Side-chain replacements in an antibody Fv designed against the Ben and cat operon transcriptional regulator

The target was the Ben and cat operon transcriptional regulator from Gammaproteobacteria, possibly just one domain of it.

Target sequence: MDIRTLRYFVEVVRQQSFTRAAEKLFVTQPTISKMLKNLEDELNCTLLIRDGRRLLLTDTGRVVFRARAGDFGRIPPAGIRA

Starting Fv, heavy and light variable domains: VH: QVQLQESGPGLVKPSETLSLTCTVSGFSVSSYDYSWIRQPPGKGLEWIGYISRDGITEFHSPLKSRVTISVDTSKNQFSLKLSSVTAADTAVYYCAKDKLQLPPGVYGLQEYDYWGQGTLVTVSS VL: DIQMTQSPSSLSASVGDRVTITCRASENIGYNVAWYQQKQGKAPKLLLYAVDDLEDGVPSRFSGSGSGTDYTLTISSLQPEDFATYFCQHSDFFRSTFGQGTKLEIK

Computed backbone of the complex, before any changes:
Amino acid sequence: MDIRTLRYFVEVVRQQSFTRAAEKLFVTQPTISKMLKNLEDELNCTLLIRDGRRLLLTDTGRVVFRARAGDFGRIPPAGIRA
Amino acid sequence: QVQLQESGPGLVKPSETLSLTCTVSGFSVSSYDYSWIRQPPGKGLEWIGYISRDGITEFHSPLKSRVTISVDTSKNQFSLKLSSVTAADTAVYYCAKDKLQLPPGVYGLQEYDYWGQGTLVTVSS
Amino acid sequence: DIQMTQSPSSLSASVGDRVTITCRASENIGYNVAWYQQKQGKAPKLLLYAVDDLEDGVPSRFSGSGSGTDYTLTISSLQPEDFATYFCQHSDFFRSTFGQGTKLEIK
């Protein structure tokens, strides 16, 4: 399991948004989407559901987030990075 | 007709357990997620915690060690227990329903479209 | 935990005024912001959710905006029934946090 894939998932959950997570991580939204799909394929489960503008979190997504969120620090607002 | 109503003792002694029940009418308690929110007299709203339709709970961190939230589907109710109360726990207590009806094992955000009328609980000797 | 700080804490205004209430989050948050109106002695009422989505039955003079850390509630032309306390709320998949409230009083 790639640690970058877990970081991307954690940031999507924190931001409630693929687009905002991509901005914070300085990657493209397609990159995060692909990495999340890879993570879900590796775990053979769904972690997040898109429902229009809303993001929904599955039971498995909650477990993965709680297990792994502590491995990654919060990222400051975009445009403030030194 | 959708309705939530809080019930329980209005006076609780210090160090005892505050116990409240929210009775749900117009739909099954199993259909939505719920929160307890309190408001000390003259002050703002404080989220206490929630219970999902699947029985998963989350609590406000400072209260977590003292709070229990549970569901009784046979009575169409959910409940709050807050142990070891002090005068700081004096407040109006509200139960509230999340807006979204979601399938089991799926979670959204907390947006409260229905609230009970609130019940004042005073912690006093 | 995320903190939501409202300003001003109280505001005096006249009927017909345009009113803006600001809520600032302690860190970047997403679209998970709601606004509630609470009249004296009553339970809160949902006005707006997802920053700018109007709850059914809420007058169109209420609007919301914001992103990042700064979020606003605007009442375009204040009516007599709008004198109340207003709360912002942030939630994520786990927790919910309210601002401390803004009391809107008649001038």

The site combined strands carrying Ile49 and Arg54 through Leu57, helices carrying Val13, Asp59, Arg62, Phe65 and Arg66, and the loop residues Gln16, Arg53 and Thr58. Target residues have no prefix here, while antibody residues take H: or L:, numbered sequentially along each chain. All structures and outcomes were computed, and none was checked by experiment.

In the starting model, CDR-H3 made main-chain hydrogen bonds to Leu57 and Asp59, CDR-H2 faced Arg62 and Arg66, and L:Phe93 and L:Phe94 of CDR-L3 lay against largely hydrophobic surface. Each mutant was made from, and compared with, the best design so far, the incumbent.

Introduced into the starting Fv, H:Y50L/L:Y49K left predicted affinity about where it was. H:Tyr50 in CDR-H2 had hydrogen-bonded to Arg62, and the framework residue L:Tyr49 had grazed Arg54. Neither new side chain held a contact, and L:Asp53 lost its salt bridge to Arg53, so these interactions seemed dispensable. The starting design stayed.

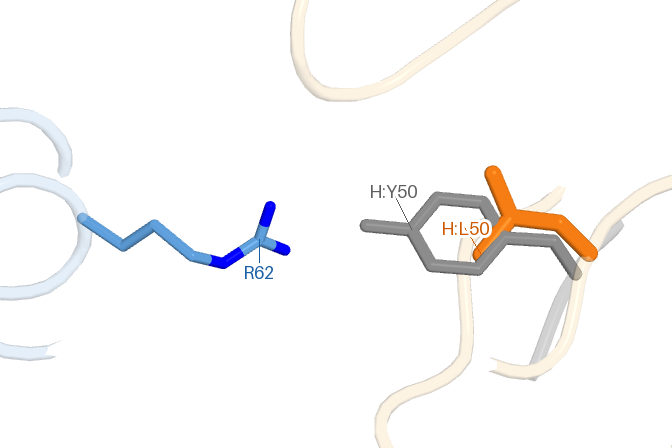
H:Y50L beside Arg62, with the old side chain in gray, the new one in orange and target residues in blue. In every panel, a dashed line is a polar contact in that particular model; some don't hold up in repeat predictions, and the text doesn't count them.

With H:R53Q included, the Fv was expected to track the incumbent closely. Neither arginine nor glutamine at this CDR-H2 position engaged the target steadily, which probably explained why the charge mattered little. Elsewhere, H:Leu109 took over from H:Leu100 against Arg54. The replacement was not kept.

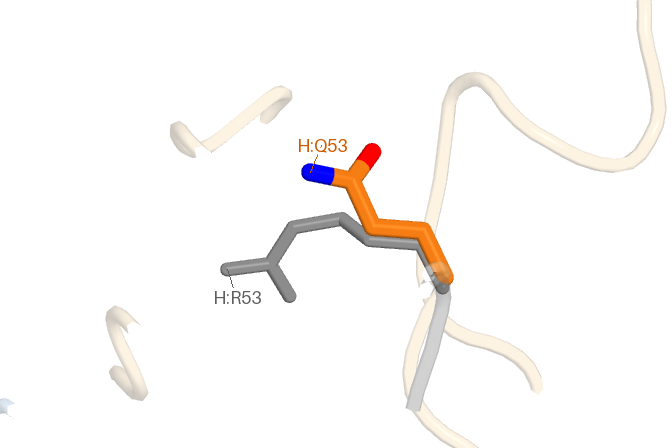
H:R53Q, with no target residue near enough to draw.

Predicted binding by the H:L100S/H:Y107I mutant surpassed that of the incumbent. In CDR-H3, serine gave up the leucine's contact with Arg54. H:Ile107 preserved the main-chain bond to Leu57 and the packing against Arg62, but shed the tyrosine's contacts with Thr58 and Asp59, including a hydrogen bond. Meanwhile H:Ile56 settled against Arg62, H:Leu109 against Leu56 and L:Tyr31 against Arg54. The benefit may have come from this wider repacking, though neither replacement could be credited alone. Both were carried forward.

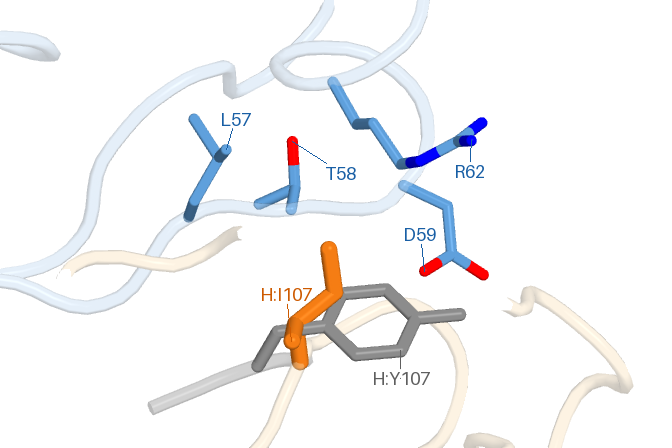
H:Y107I with Leu57, Thr58, Asp59 and Arg62.

Applied to the new incumbent, H:V106N strongly disfavored modelled binding. The CDR-H3 valine had rested on Leu56, between the two residues making main-chain bonds to the target. With asparagine, the Fv could no longer be placed reliably. A polar amide was presumably a poor partner for that leucine, and valine stayed.

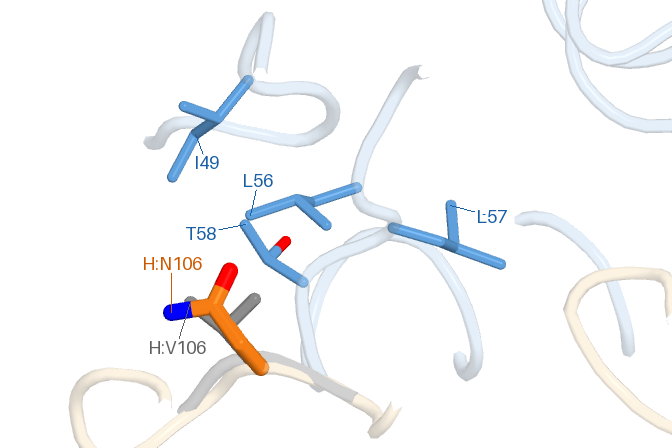
H:V106N with Ile49, Leu56, Leu57 and Thr58.

The H:E58F/L:N32M mutant brought a large loss of predicted affinity. H:Glu58 in CDR-H2 had formed salt bridges with Arg62 and Arg66, whereas phenylalanine merely leaned on Arg62. In CDR-L1, methionine traded the asparagine's hydrogen bond to Gln16 for packing against Arg14. The Fv shifted on the target, and its new contacts apparently could not make up for the polar ones removed. The pair was discarded.

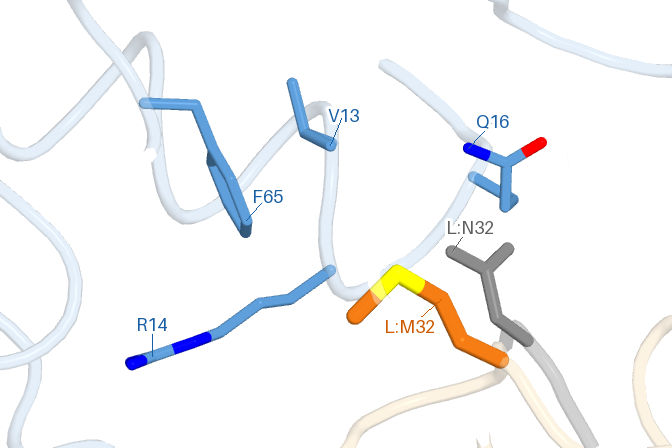
L:N32M near Val13, Arg14, Gln16 and Phe65, with the old binder laid onto the new pose.

Introducing H:E58L/H:L102F compromised computed affinity. Leucine at H:58 lost the salt bridges and found nothing in their place, while phenylalanine in CDR-H3 kept the contact of H:Leu102 with Leu56 and also reached Asp51. The missing carboxylate was again a likely cause, although it had not been tested alone. The incumbent stood.

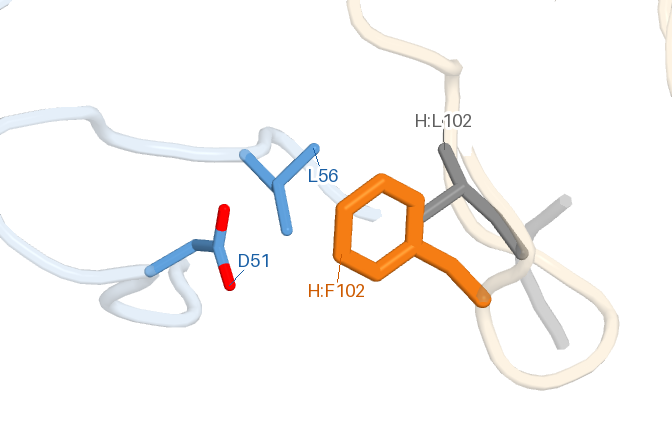
H:L102F with Asp51 and Leu56.

Carrying H:I56L/L:F94Y, the Fv was expected to underperform the incumbent by a wide margin. Leucine in CDR-H2 still touched Arg62 and added Asp59. L:Phe94, however, had nestled among Val13, Leu57, Phe65 and Arg66, and tyrosine retained only Phe65. That suggested the hydroxyl fitted poorly in a mostly apolar recess, without excluding a cost from the leucine. Neither was kept.

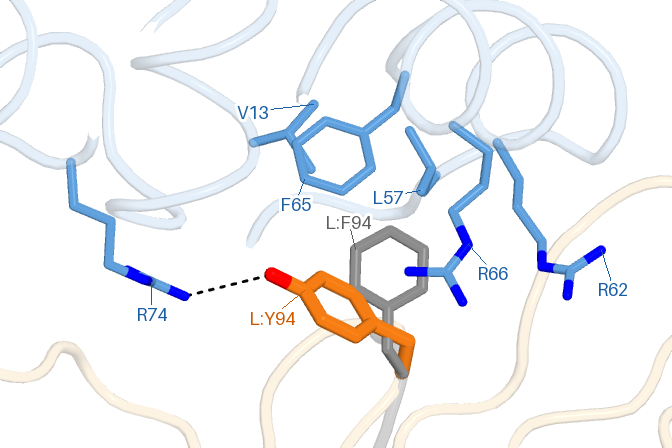
L:F94Y with Val13, Leu57, Arg62, Phe65, Arg66 and Arg74.

Modelled binding by the H:V106K mutant trailed far behind that of the incumbent. Where valine had packed against Leu56, the long, charged lysine yielded no dependable complex and was rejected. Taken with asparagine, this pointed to a need for a compact hydrophobic side chain.

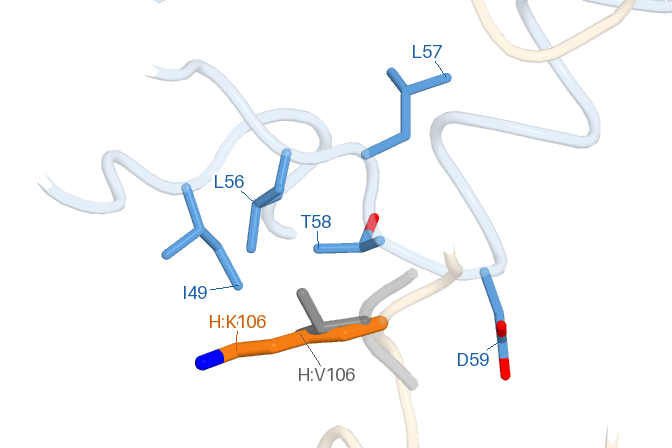
H:V106K with Ile49, Leu56, Leu57, Thr58 and Asp59.

Applied together, H:E58G/H:V106K heavily disfavored predicted binding. The pair removed both the carboxylate facing Arg62 and Arg66 and the valine on Leu56, and no convincing binding mode emerged. Since lysine alone had already done that, the mutant said little about glycine, and it was dropped.

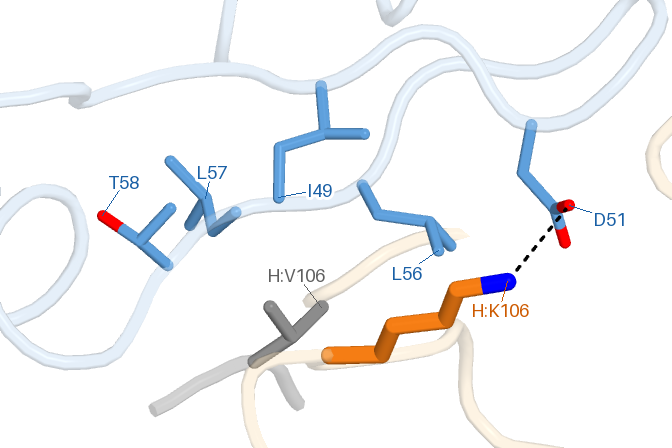
H:V106K with Ile49, Asp51, Leu56, Leu57 and Thr58.

The L:H90Q mutant came out at parity in predicted affinity. The CDR-L3 histidine had hydrogen-bonded to Gln16, and glutamine made no lasting contact. Elsewhere, L:Glu27 gained a salt bridge to Arg74, while L:Arg95 approached the like-charged Arg66. Either the histidine's bond was worth little or the changes offset one another. Histidine stayed.

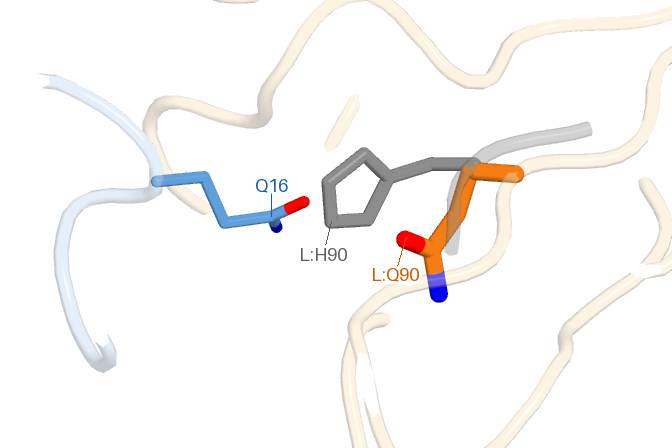
L:H90Q beside Gln16.

Introduced into CDR-H3, H:L109P/H:Q110M improved computed affinity. H:Leu109 had lain against Leu56, whereas proline only brushed Gln16, Arg54 and Leu55, and neither residue at H:110 held a contact. Those direct contacts did not explain the gain. Nearby, though, H:Ser100 now hydrogen-bonded to Arg54, H:Val106 reached Thr58, and H:Ile107 moved its packing from Arg62 to Leu57. Proline restricts the backbone and may have helped seat the loop along the target strand, but its effect was not separated from methionine's. This mutant became the incumbent.

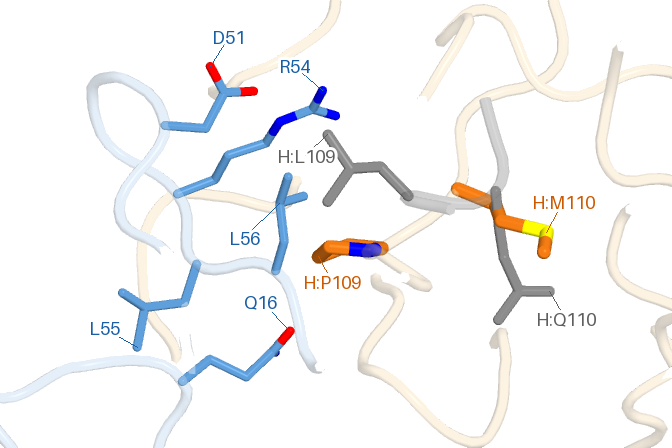
H:L109P/H:Q110M with Gln16, Asp51, Arg54, Leu55 and Leu56.

With H:S100L/L:Y31D in place, the Fv was predicted to bind much less well than the incumbent. Restoring leucine exchanged the hydrogen bond to Arg54 for simple packing. In CDR-L1, L:Tyr31 had lain against Arg53, which the short aspartate failed to engage despite its complementary charge. L:Phe93 also lost touch with Gln16. Either replacement could have been responsible, and both were discarded.

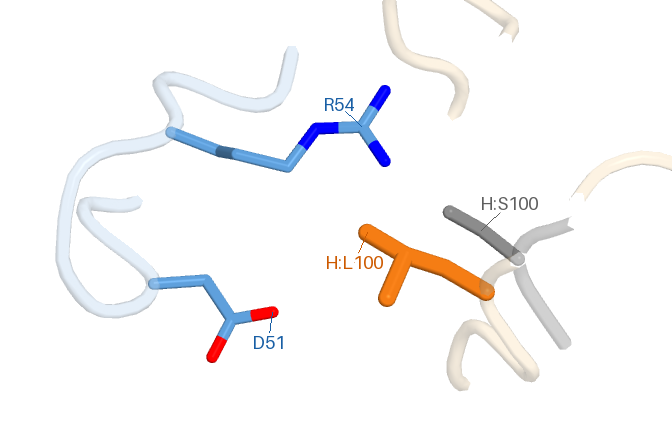
H:S100L with Asp51 and Arg54.

Computed binding by the H:L102E/L:F94R mutant fell far short of the incumbent's, and no trustworthy pose was found. Charged groups had replaced both the leucine on Leu56 and the phenylalanine among Val13, Leu57, Phe65 and Arg66. Burying either charge would probably be costly, and the new arginine might also have been repelled by Arg66. The incumbent was retained.

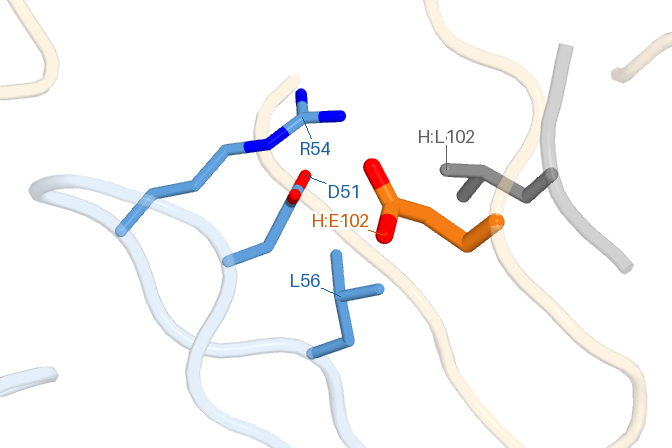
H:L102E near Asp51, Arg54 and Leu56, with the mutant laid onto the earlier design's pose.

Applied to the incumbent, L:G30A was roughly neutral for predicted binding. The CDR-L1 glycine had made no steady contact, and alanine reached Gln16. This small addition may have been offset as L:Glu27 left Pro77 and L:Arg95 drew near the like-charged Arg74. Glycine stayed.

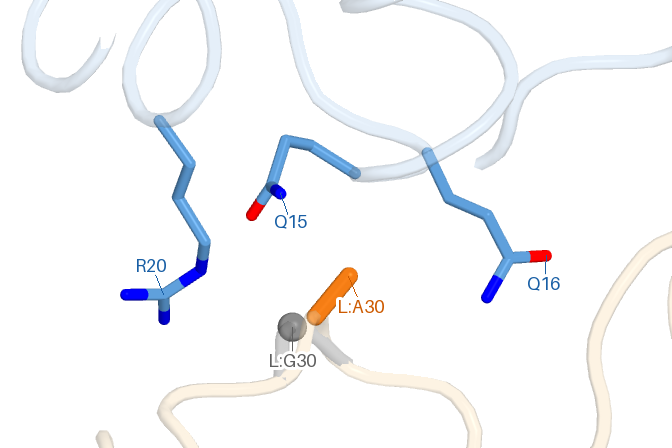
L:G30A with Gln15, Gln16 and Arg20.

The H:I56V/L:Y31E mutant gave about the same predicted affinity as the incumbent. Valine, beta-branched like isoleucine, maintained the packing against Arg62, and glutamate turned the tyrosine's contact with Arg53 into a salt bridge. Its extra methylene perhaps supplied the reach that aspartate had lacked. The pair was not adopted.

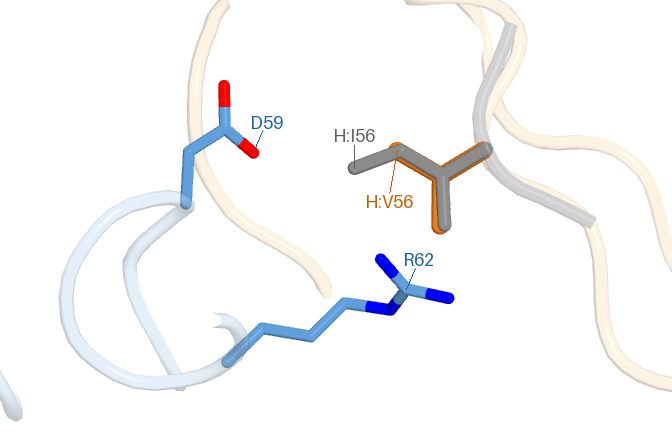
H:I56V with Asp59 and Arg62.

Introduced into CDR-H2, H:D54S raised predicted affinity. H:Asp54 had sat close to Asp59, one negative charge against another, and serine hydrogen-bonded to that same carboxylate. The gain most likely came from turning a repulsion into an attraction, and the replacement was kept.

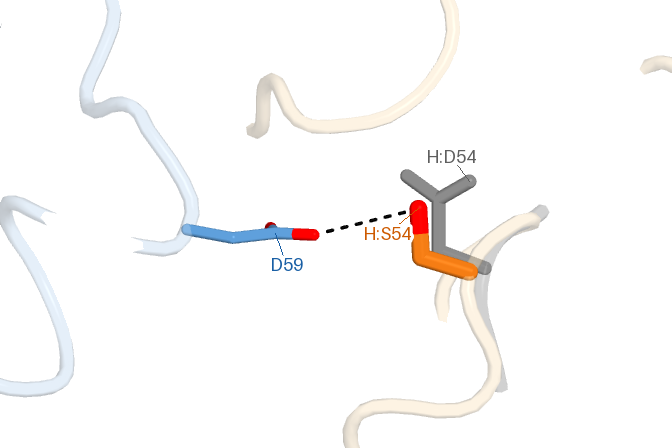
H:D54S beside Asp59.

The best design overall thus carried H:D54S/H:L100S/H:Y107I/H:L109P/H:Q110M, with the light chain unchanged. Its interface was modelled with confidence, and its predicted binding was far better than that of the starting Fv.

Final sequence: VH: QVQLQESGPGLVKPSETLSLTCTVSGFSVSSYDYSWIRQPPGKGLEWIGYISRSGITEFHSPLKSRVTISVDTSKNQFSLKLSSVTAADTAVYYCAKDKSQLPPGVIGPMEYDYWGQGTLVTVSS VL: DIQMTQSPSSLSASVGDRVTITCRASENIGYNVAWYQQKQGKAPKLLLYAVDDLEDGVPSRFSGSGSGTDYTLTISSLQPEDFATYFCQHSDFFRSTFGQGTKLEIK

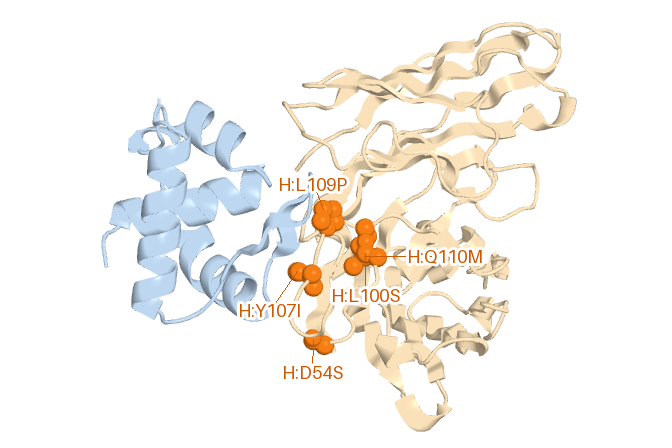
The whole final complex, with the target in pale blue, the binder in pale orange and side chains that differ from the start as orange spheres.

Taken together, the predictions favored a binder that paired its CDR-H3 main chain, at H:Gly105 and H:Ile107, with Asp59 and Leu57, and covered the adjoining hydrophobic surface with apolar side chains. The clearest case was H:Val106, which shared Leu56 with H:Leu102. L:Phe93, never varied, and L:Phe94 supplied aromatic rings over Val13 and Leu57. CDR-H3 also fared better with the pairs H:Ser100/H:Ile107 and H:Pro109/H:Met110, apparently through the fit of the whole loop.

Around that core, the models preferred complementary polar groups: a small neutral hydrogen-bond donor at H:54 facing Asp59 and, on the evidence of double mutants, glutamate at H:58 for Arg62 and Arg66, asparagine at L:32 for Gln16, and a side chain at L:31 long enough to reach Arg53. They argued against an acid beside Asp59, against polar or charged residues at H:106 and, less directly, against a hydroxyl or charge at L:94 or a charge at H:102.